Substitutions in a nanobody against a KTSC domain-containing protein

The starting design was a 121-residue nanobody (VHH), modelled with its three binding loops, CDR1, CDR2 and CDR3, resting on the strands and adjoining loops of a KTSC domain-containing protein. All structures and effects described here came from a structural model, so they are plausible predictions that no experiment has checked.

Target sequence: MTQHEPEIIFSHYTQTATIDGHDFAVEIYKTSLAPRWILSVENQFGTLTVSDTPPYFGDVLAWRAFQELLSEEGIKAFYNKKERRERGL

Starting design: QVQLVESGGALVQPGGSLRLSCAASGFISLIRAMRWYRQAPGKEREWVAGISLRLSSTSYEDSVEGRFTISRDDARNTVYLQMNSLKPEDTAVYYCAAISVFLLGGDELYWGQGTQVTVSS

Co-folded model of the target and the binder:
């Protein structure tokens, strides 16, 4: 069998961020198949916000993208339309 | 590339407990998170609980928080949902889901076939 499972590499920036009393799982990772990092943020409802555009060729760039998104949009950036409506965001 | 099999669903009385299992196989190192959903008759499937496998952080829908606990056993590649203080409103088919890394030509979300939980007198 020559099929192989790609490796996942998590950045040390991967962490739980607590914002306005809610925990967000911030994951920054790449696979062994590509030299670009992906930002993925999961809110308390299981909704994912995934960003890989523009491509992040360093994990620090994905982390800065998270910080910029939070600064510009606040926590609403990590909720879908229904969730934002229900929470008054 | 990921396969999930749920088990543990049963008929129980109100106030009872059950533990559901979700065993993962295939490319399990691609899985970033595991979640439980449920679907009651005539309703949409709703998220119940989730766990980030890297961070081991957990989250719960409001109506189950304090009653349900998601946990993992890495040696068995299995995630559990411990359900305590069950109510008739918890009656549903429970589905396990896995959140995978993105790969070209692959899916990011994988589902099990479901296991029935019935809470009735």
């Amino acid at each position: 069998m020559t099929q192989h499972e790609p490796e996942i590499i998590f950045s040390h920036y991967t962490q739980t961020a607590t914002i306005d009393g809610h925990d967000f799982a911030v994951e920054i990772y790449k696979t062994s198949l590509a030299p670009r990092w992906i930002l993925s943020v999961e809110n308390q409802f299981g909704t994912l916000t995934v960003s890989d555009t523009p491509p992040y060729f360093g994990d620090v760039l994905a982390w800065r993208a998270f910080q910029e998104l939070l600064s510009e949009e606040g926590i609403k950036a990590f909720y879908n339309k229904k969730e934002r409506r229900e929470r008054g965001l | 590339q990921v396969q999930l099999v749920e088990s543990g669903g049963a008929l129980v009385q109100p106030g009872g407990s059950l533990r559901l299992s979700c065993a993962a196989s295939g490319f399990i190192s691609l899985i970033r998170a595991m979640r439980w959903y449920r679907q009651a008759p005539g309703k949409e499937r709703e998220w119940v609980a989730g766990i980030s496998l890297r961070l081991s952080s957990t989250s719960y829908e409001d109506s189950v928080e304090g009653r349900f606990t998601i946990s993992r056993d890495d040696a068995r590649n299995t995630v559990y949902l411990q359900m305590n203080s069950l109510k008739p409103e918890d009656t549903a088919v429970y589905y396990c889901a896995a959140i995978s890394v993105f790969l070209l030509g692959g899916d990011e979300l994988y589902w099990g076939q479901g296991t029935q939980v019935t809470v009735s007198s």

Residues are numbered sequentially along each chain, not by an antibody scheme, and belong to the nanobody unless assigned to the target. At the outset, CDR1 lay along target Glu5 and Pro6, while its Arg32 and Arg35 formed salt bridges with target Glu27 and Glu42, respectively. CDR2 reached target residues including Phe10, Ala25 and Gln44, and CDR3 met target Pro6, Ile8, Tyr29 and Thr31. Each candidate was compared with the parent sequence, meaning the best design up to that point.

The first candidate had tryptophan in place of Arg32 in CDR1 and valine in place of Arg54 in CDR2, a pair predicted to impair binding severely. Besides its salt bridge, Arg32 had touched target Tyr29 and hydrogen bonded to target Ser40, while Arg54 had rested on target Phe10. The candidate could not be placed reliably on the target. Removing positive charges beside an acidic surface was a plausible cause, though neither substitution could be blamed alone.

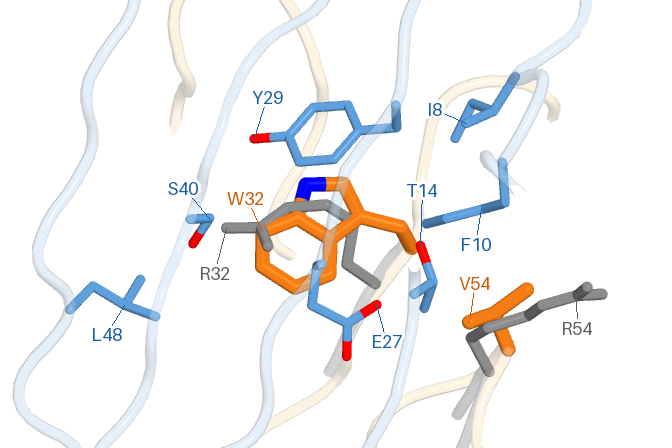
Tryptophan in place of Arg32 and valine in place of Arg54, with old side chains gray, new ones orange, and target residues, including Phe10, Glu27 and Tyr29, blue. Throughout, dashed lines are the polar contacts of just the one model drawn; the text counts only contacts that most of the models share.

Glutamine in place of Leu55 in CDR2 was predicted to impair binding. The leucine had lain against target Thr14, Gln15 and Ala25, and without it the model found no dependable arrangement. A polar amide probably suited that patch less well than a hydrocarbon side chain.

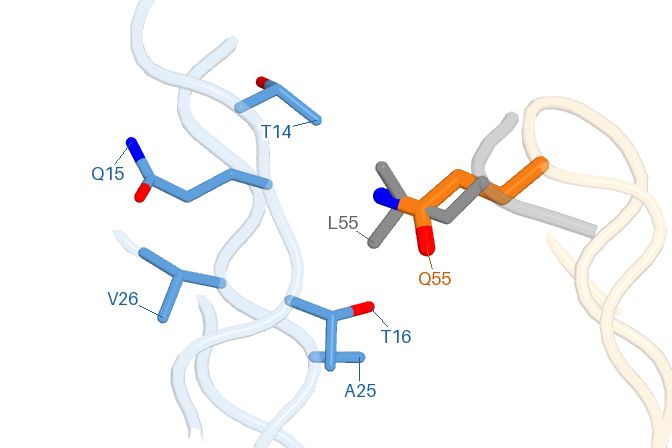
Glutamine in place of Leu55, near target Thr14, Gln15 and Ala25.

Phenylalanine in place of Leu30 in CDR1 was predicted to improve binding. Where leucine had met only target Pro6, the ring spread across target Glu5, Pro6, Ile8 and Thr31, suggesting that it covered this surface more fully. The nanobody also shifted. Arg32 gave up target Tyr29 and Ser40 to lie against target Glu27 and Leu48, Phe27 reached target Pro6, and Arg35 lost its salt bridge. This candidate became the parent sequence.

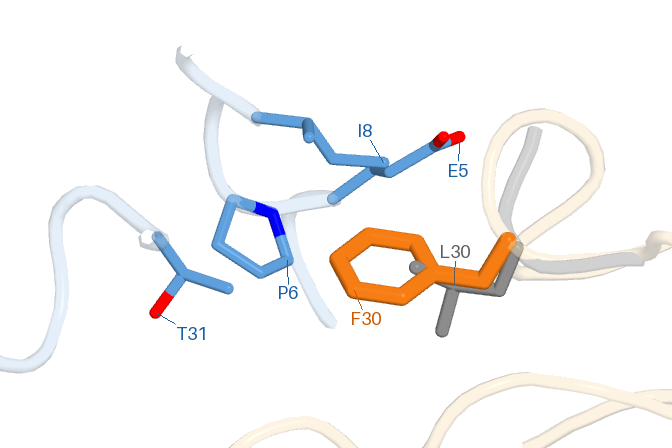
Phenylalanine in place of Leu30, with the old binder laid onto the new pose, beside target Glu5, Pro6, Ile8 and Thr31.

With histidine in place of Arg32 and isoleucine in place of Val101 in CDR3, binding was predicted to be greatly impaired. Arg32 had paired with target Glu27 and leaned on target Leu48, and Val101 had touched target Tyr29. The new complex was too uncertain to interpret. Histidine, being shorter and mostly uncharged, would be unlikely to preserve the salt bridge, but the isoleucine may also have contributed.

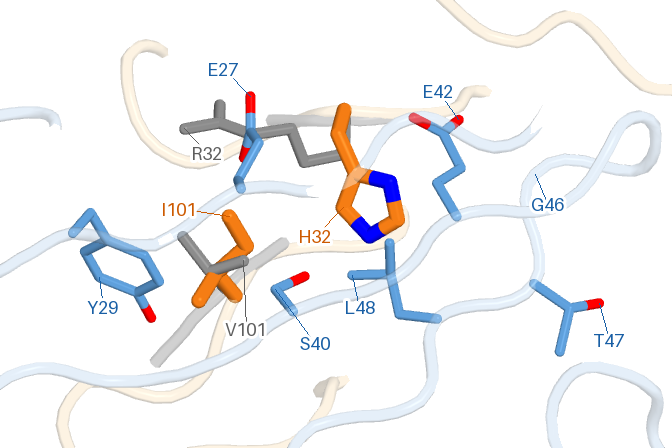
Histidine in place of Arg32 and isoleucine in place of Val101, laid onto the earlier design's pose, near target Glu27, Tyr29 and Leu48.

Methionine in place of Gly106 in CDR3 was predicted to impair binding sharply. The glycine had only grazed target Val50 and Asp52, and methionine found no lasting partner, although Phe102 now reached target Leu33. These small changes did not explain so large an effect.

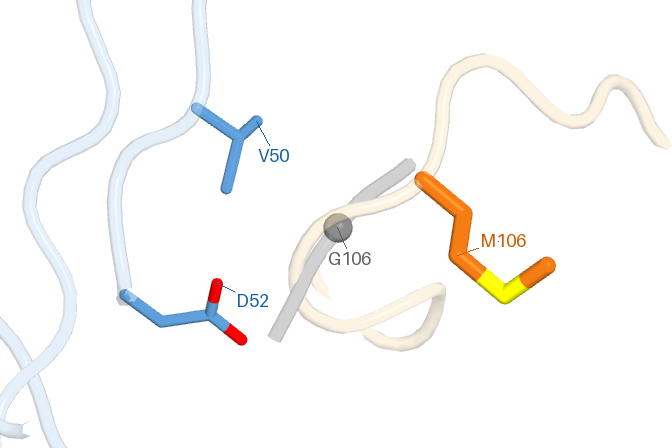
Methionine in place of Gly106, near target Val50 and Asp52.

The next candidate carried serine in place of Leu103 in CDR3, which was predicted to impair binding. Leucine had rested on target Pro6, whereas the small, polar serine made no consistent contact. New contacts from Val101 to target Leu48 and from Phe102 to target Leu33 apparently did not make up the loss.

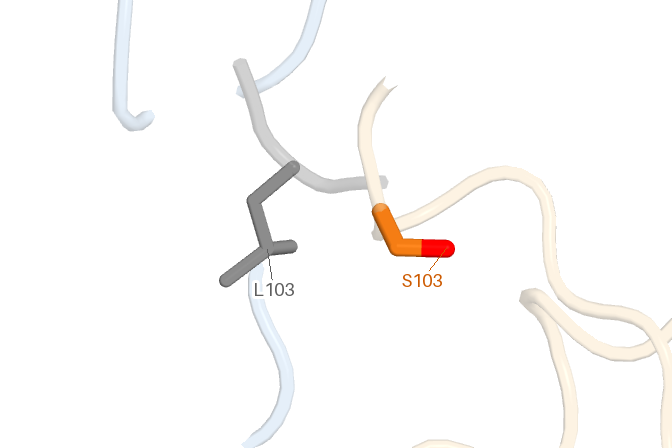
Serine in place of Leu103, with the old binder laid onto the new pose and no target residue close enough to draw.

Leucine in place of Val101 was predicted to improve binding greatly. Both side chains sat against target Tyr29, so the contacts alone did not account for the gain. Leucine is longer and branches farther from the backbone, which may have let it fit the aromatic ring more closely. Leu101 joined Phe30 in the parent sequence.

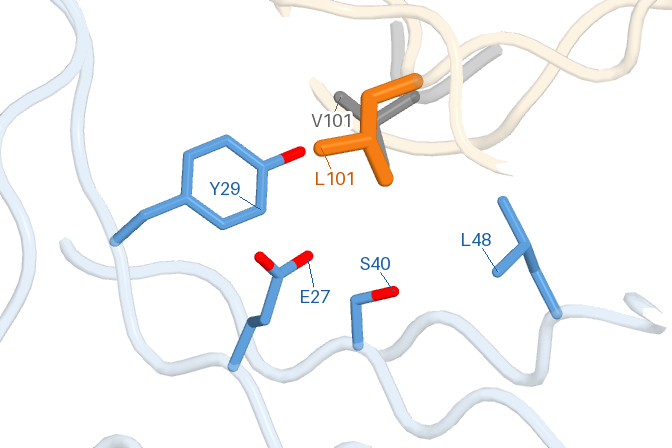
Leucine in place of Val101, near target Glu27, Tyr29, Ser40 and Leu48.

Two CDR3 substitutions, glycine in place of Phe102 and proline in place of Asp107, were together predicted to improve binding. Phe102 had merely brushed target Tyr29, while glycine hydrogen bonded to it through the backbone. Asp107 had lacked a stable partner, while proline settled on target Leu48 and Val50. In addition, Leu101 reached target Phe10, the Leu103 backbone bonded to target Thr31, and Leu104 met target Leu33. Glycine allows unusual backbone angles and proline restricts them, so the pair may have reshaped the loop to lie closer to the target. Their separate contributions were unknown, and both were carried forward.

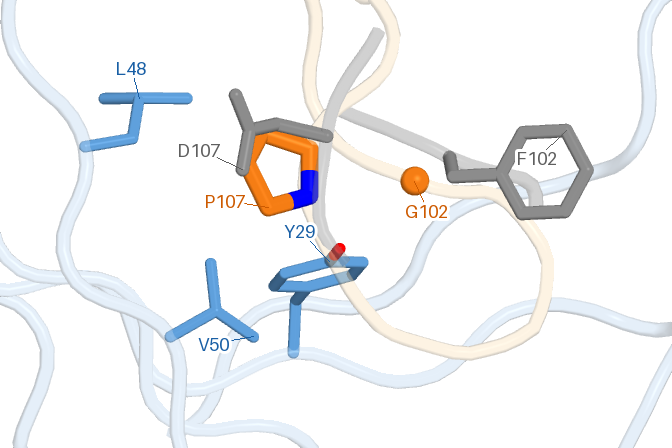
Glycine in place of Phe102 and proline in place of Asp107, beside target Tyr29, Leu48 and Val50.

Leucine in place of Arg32 was predicted to impair binding severely. It kept the contact with target Leu48 but lost both the packing and the salt bridge with target Glu27. Nearby, Phe27 parted from target His4 and Phe30 from target Thr31. This single substitution suggested that arginine's charge and reach mattered, in line with the earlier candidates carrying tryptophan or histidine here.

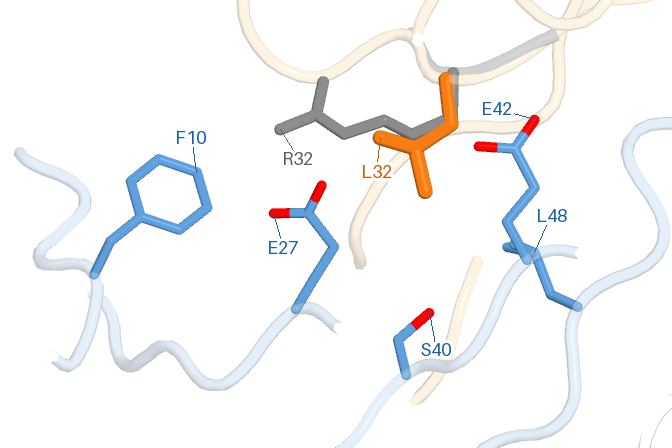
Leucine in place of Arg32, near target Glu27, Glu42 and Leu48.

Histidine in place of Ser29 in CDR1 left predicted binding about the same. Either residue could hydrogen bond to target Glu5, and the ring's extra contact with that glutamate brought no evident benefit. The parent sequence kept serine.

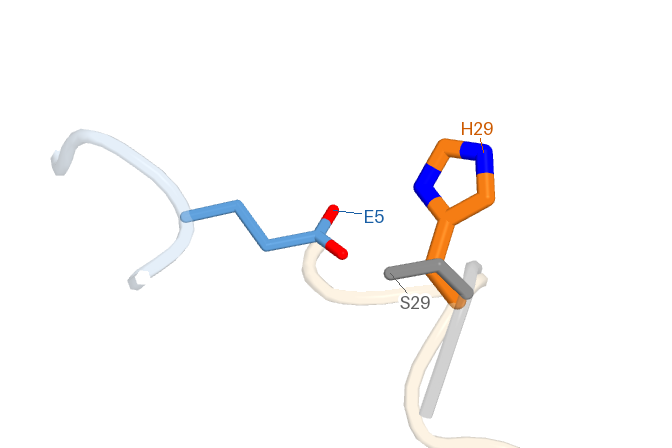
Histidine in place of Ser29, beside target Glu5.

Tyrosine in place of both Phe30 and Leu101 was predicted to impair binding greatly. Tyr30 hydrogen bonded to the backbone of target Pro6 but lost phenylalanine's contact with target Thr31. Tyr101 kept target Phe10 and Tyr29, added target Ile8 and hydrogen bonded to target Glu27. Meanwhile Arg32 stopped packing against that glutamate and gained a salt bridge to target Glu42. Burying hydroxyl groups or crowding Arg32 may have cost more than the new bonds returned, though the two substitutions could not be separated.

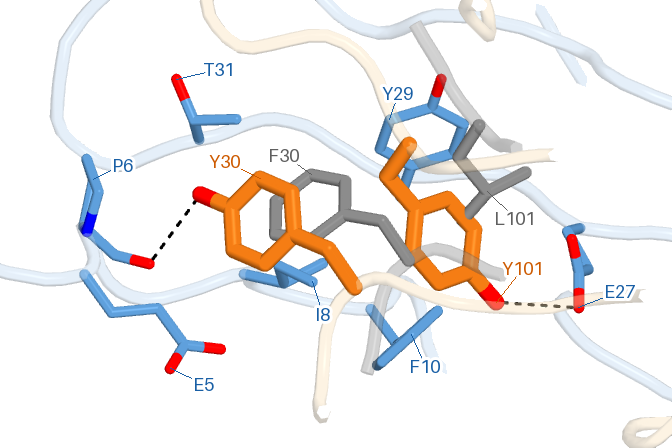
Tyrosine in place of Phe30 and Leu101, among target Pro6, Ile8, Phe10, Glu27 and Tyr29.

In CDR2, isoleucine in place of Ser52 was predicted to impair binding. Serine's hydrogen bond to target Glu42 gave way to packing against target Gln44, Phe45 and Gly46. Arg54 switched its salt bridge from target Glu27 to Glu42, and Leu55 left target Asp23 and Phe24. The bulkier, nonpolar side chain seemed both to remove a useful bond and to disturb its neighbours.

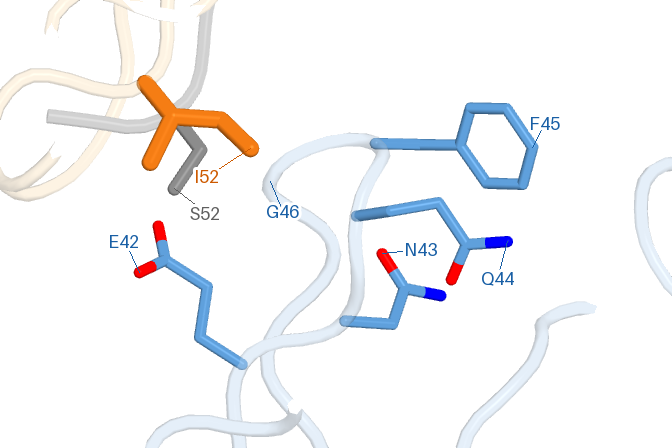
Isoleucine in place of Ser52, near target Glu42, Gln44, Phe45 and Gly46.

A candidate with valine in place of Ser59 in CDR2 and threonine in place of Leu103 was predicted to bind much like the parent sequence. Valine rested on target Phe45 as serine had. Threonine lost target Leu33 but retained the contact with target Pro6 and the backbone bond to target Thr31, perhaps helped by the methyl group that serine lacks. Neither substitution was kept.

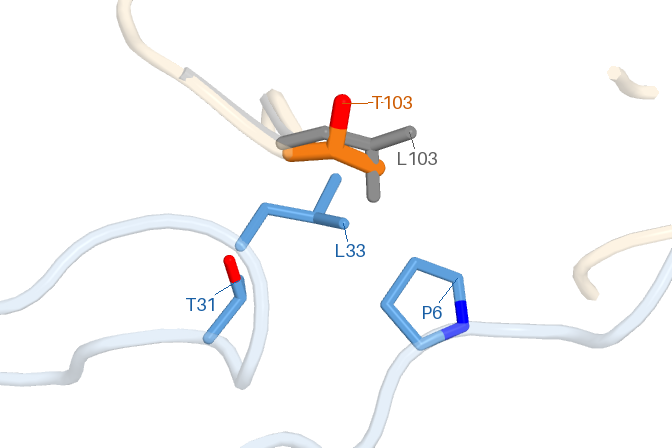
Threonine in place of Leu103, beside target Pro6, Thr31 and Leu33.

Histidine in place of Phe30, combined with serine in place of Leu103, was predicted to impair binding. His30 stayed on target Glu5 and Ile8, hydrogen bonding to the former, but lost target Thr31. Ser103 only skimmed target Thr31 and Ile38, without leucine's packing or backbone bond, and Leu104 came away from target Leu33. This agreed with the earlier serine at position 103 and left histidine's own effect unresolved.

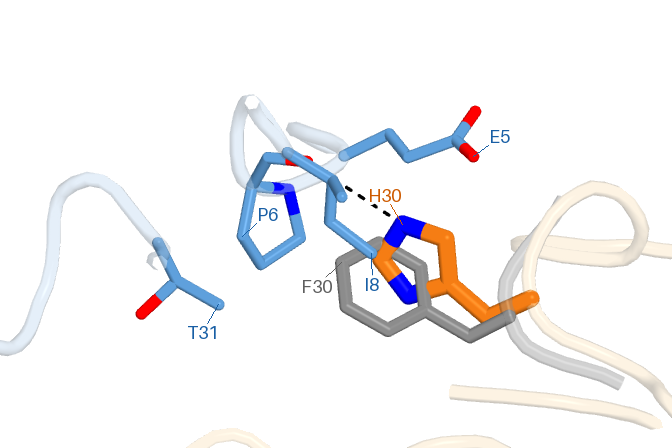
Histidine in place of Phe30, near target Glu5, Pro6, Ile8 and Thr31.

Glutamine in place of Gly106 made no appreciable difference to predicted binding and was not adopted. Like glycine, it made only glancing contact with target Val50 and Asp52, while elsewhere Gln1 gained a hydrogen bond to target Gln3. Since a long side chain was tolerated, size alone seemed a poor explanation for the methionine result, although the surrounding loop had changed in between.

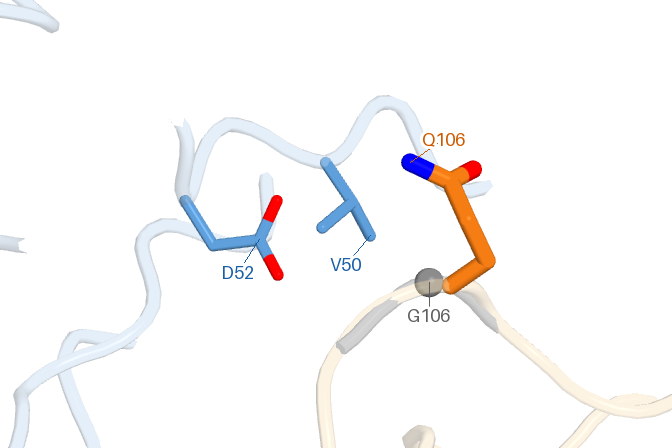
Glutamine in place of Gly106, near target Val50 and Asp52.

In CDR1, threonine in place of Gly26 together with serine in place of Arg35 was predicted to impair binding heavily. Gly26 had scarcely reached target Glu5, whereas Arg35 had hydrogen bonded to target Thr47 and the backbone of target Phe45. Neither replacement held a contact, and Phe27 and Phe30 lost some of their packing. The loss of arginine's long polar reach was the more obvious explanation, but it was not tested alone.

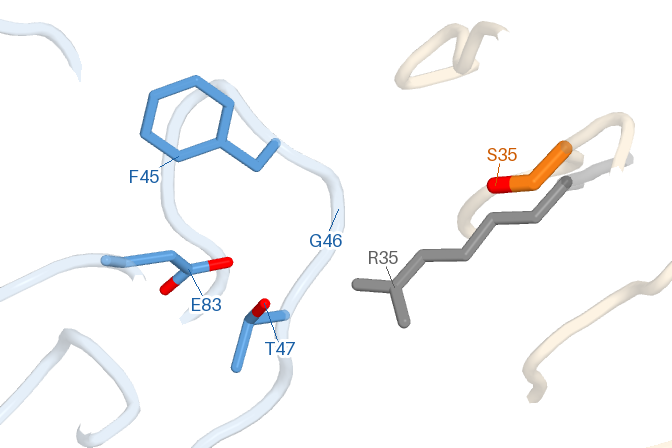
Serine in place of Arg35, near target Phe45, Gly46 and Thr47.

With lysine in place of Ser57 in CDR2, predicted binding was essentially unchanged, and serine stayed. Both residues lay against target Gln44, but lysine traded a hydrogen bond to that residue's backbone for a salt bridge with target Asp23. The exchange may have been roughly even, since water competes strongly for charged groups.

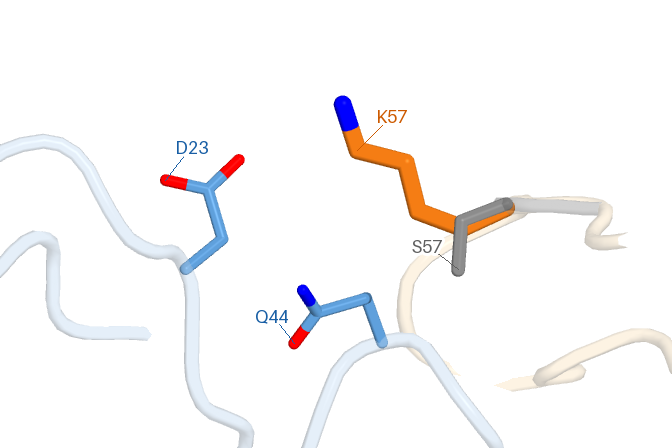
Lysine in place of Ser57, beside target Asp23 and Gln44.

Tyrosine in place of Phe27 in CDR1 was predicted to be about neutral for binding and was not retained. The ring remained on target Glu5 and Pro6 and touched target Gln3 instead of His4, suggesting that either aromatic residue could serve.

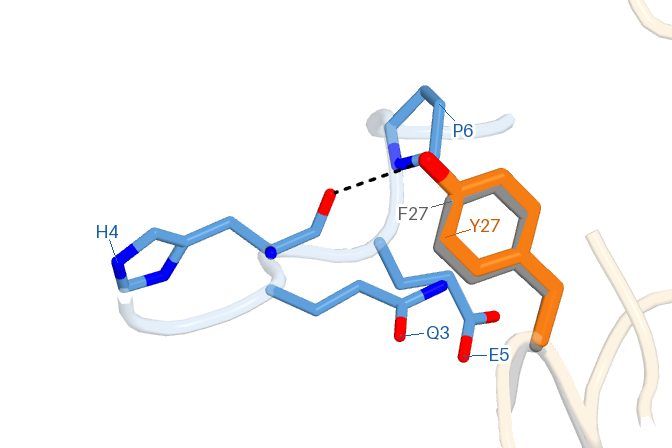
Tyrosine in place of Phe27, near target Gln3, His4, Glu5 and Pro6.

The best design overall carried phenylalanine in place of Leu30, leucine in place of Val101, glycine in place of Phe102 and proline in place of Asp107. Together these were predicted to improve binding greatly over the starting design, and the interface was modelled with confidence.

Final design: QVQLVESGGALVQPGGSLRLSCAASGFISFIRAMRWYRQAPGKEREWVAGISLRLSSTSYEDSVEGRFTISRDDARNTVYLQMNSLKPEDTAVYYCAAISLGLLGGPELYWGQGTQVTVSS

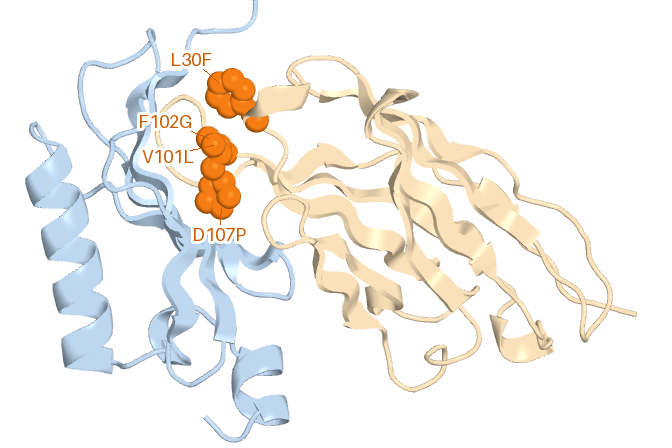
The whole final complex, with the target pale blue, the nanobody pale orange and the side chains that differ from the start shown as orange spheres.

Against this target, the predictions favored polar contacts around its glutamates, flanked by well-fitted hydrophobic ones. Arginine at position 32, paired with target Glu27, had the clearest support among the polar residues. The models also preferred a small hydrogen-bonding residue at 52 facing target Glu42 and, less certainly, arginine at 35 reaching target Phe45 and Thr47. Around these, they favored phenylalanine at 30 over target Ile8 and Thr31, leucine at 101 against target Tyr29 and Phe10, leucine at 55 near target Ala25, and leucine or threonine at 103 on target Pro6. Glycine at 102 and proline at 107 were favored as a pair, with the CDR3 backbone bonding to target Tyr29 and Thr31.

Positions 27, 29, 57 and 59 tolerated the alternatives tried, without predicted gain. The predictions argued against replacing Arg32, and against isoleucine at 52, glutamine at 55, serine at 103, methionine at 106, or tyrosines at both 30 and 101. Added hydrogen bonds or salt bridges were not enough by themselves to improve predicted binding, and the favored candidates instead appeared to refine the fit while keeping Arg32 beside target Glu27.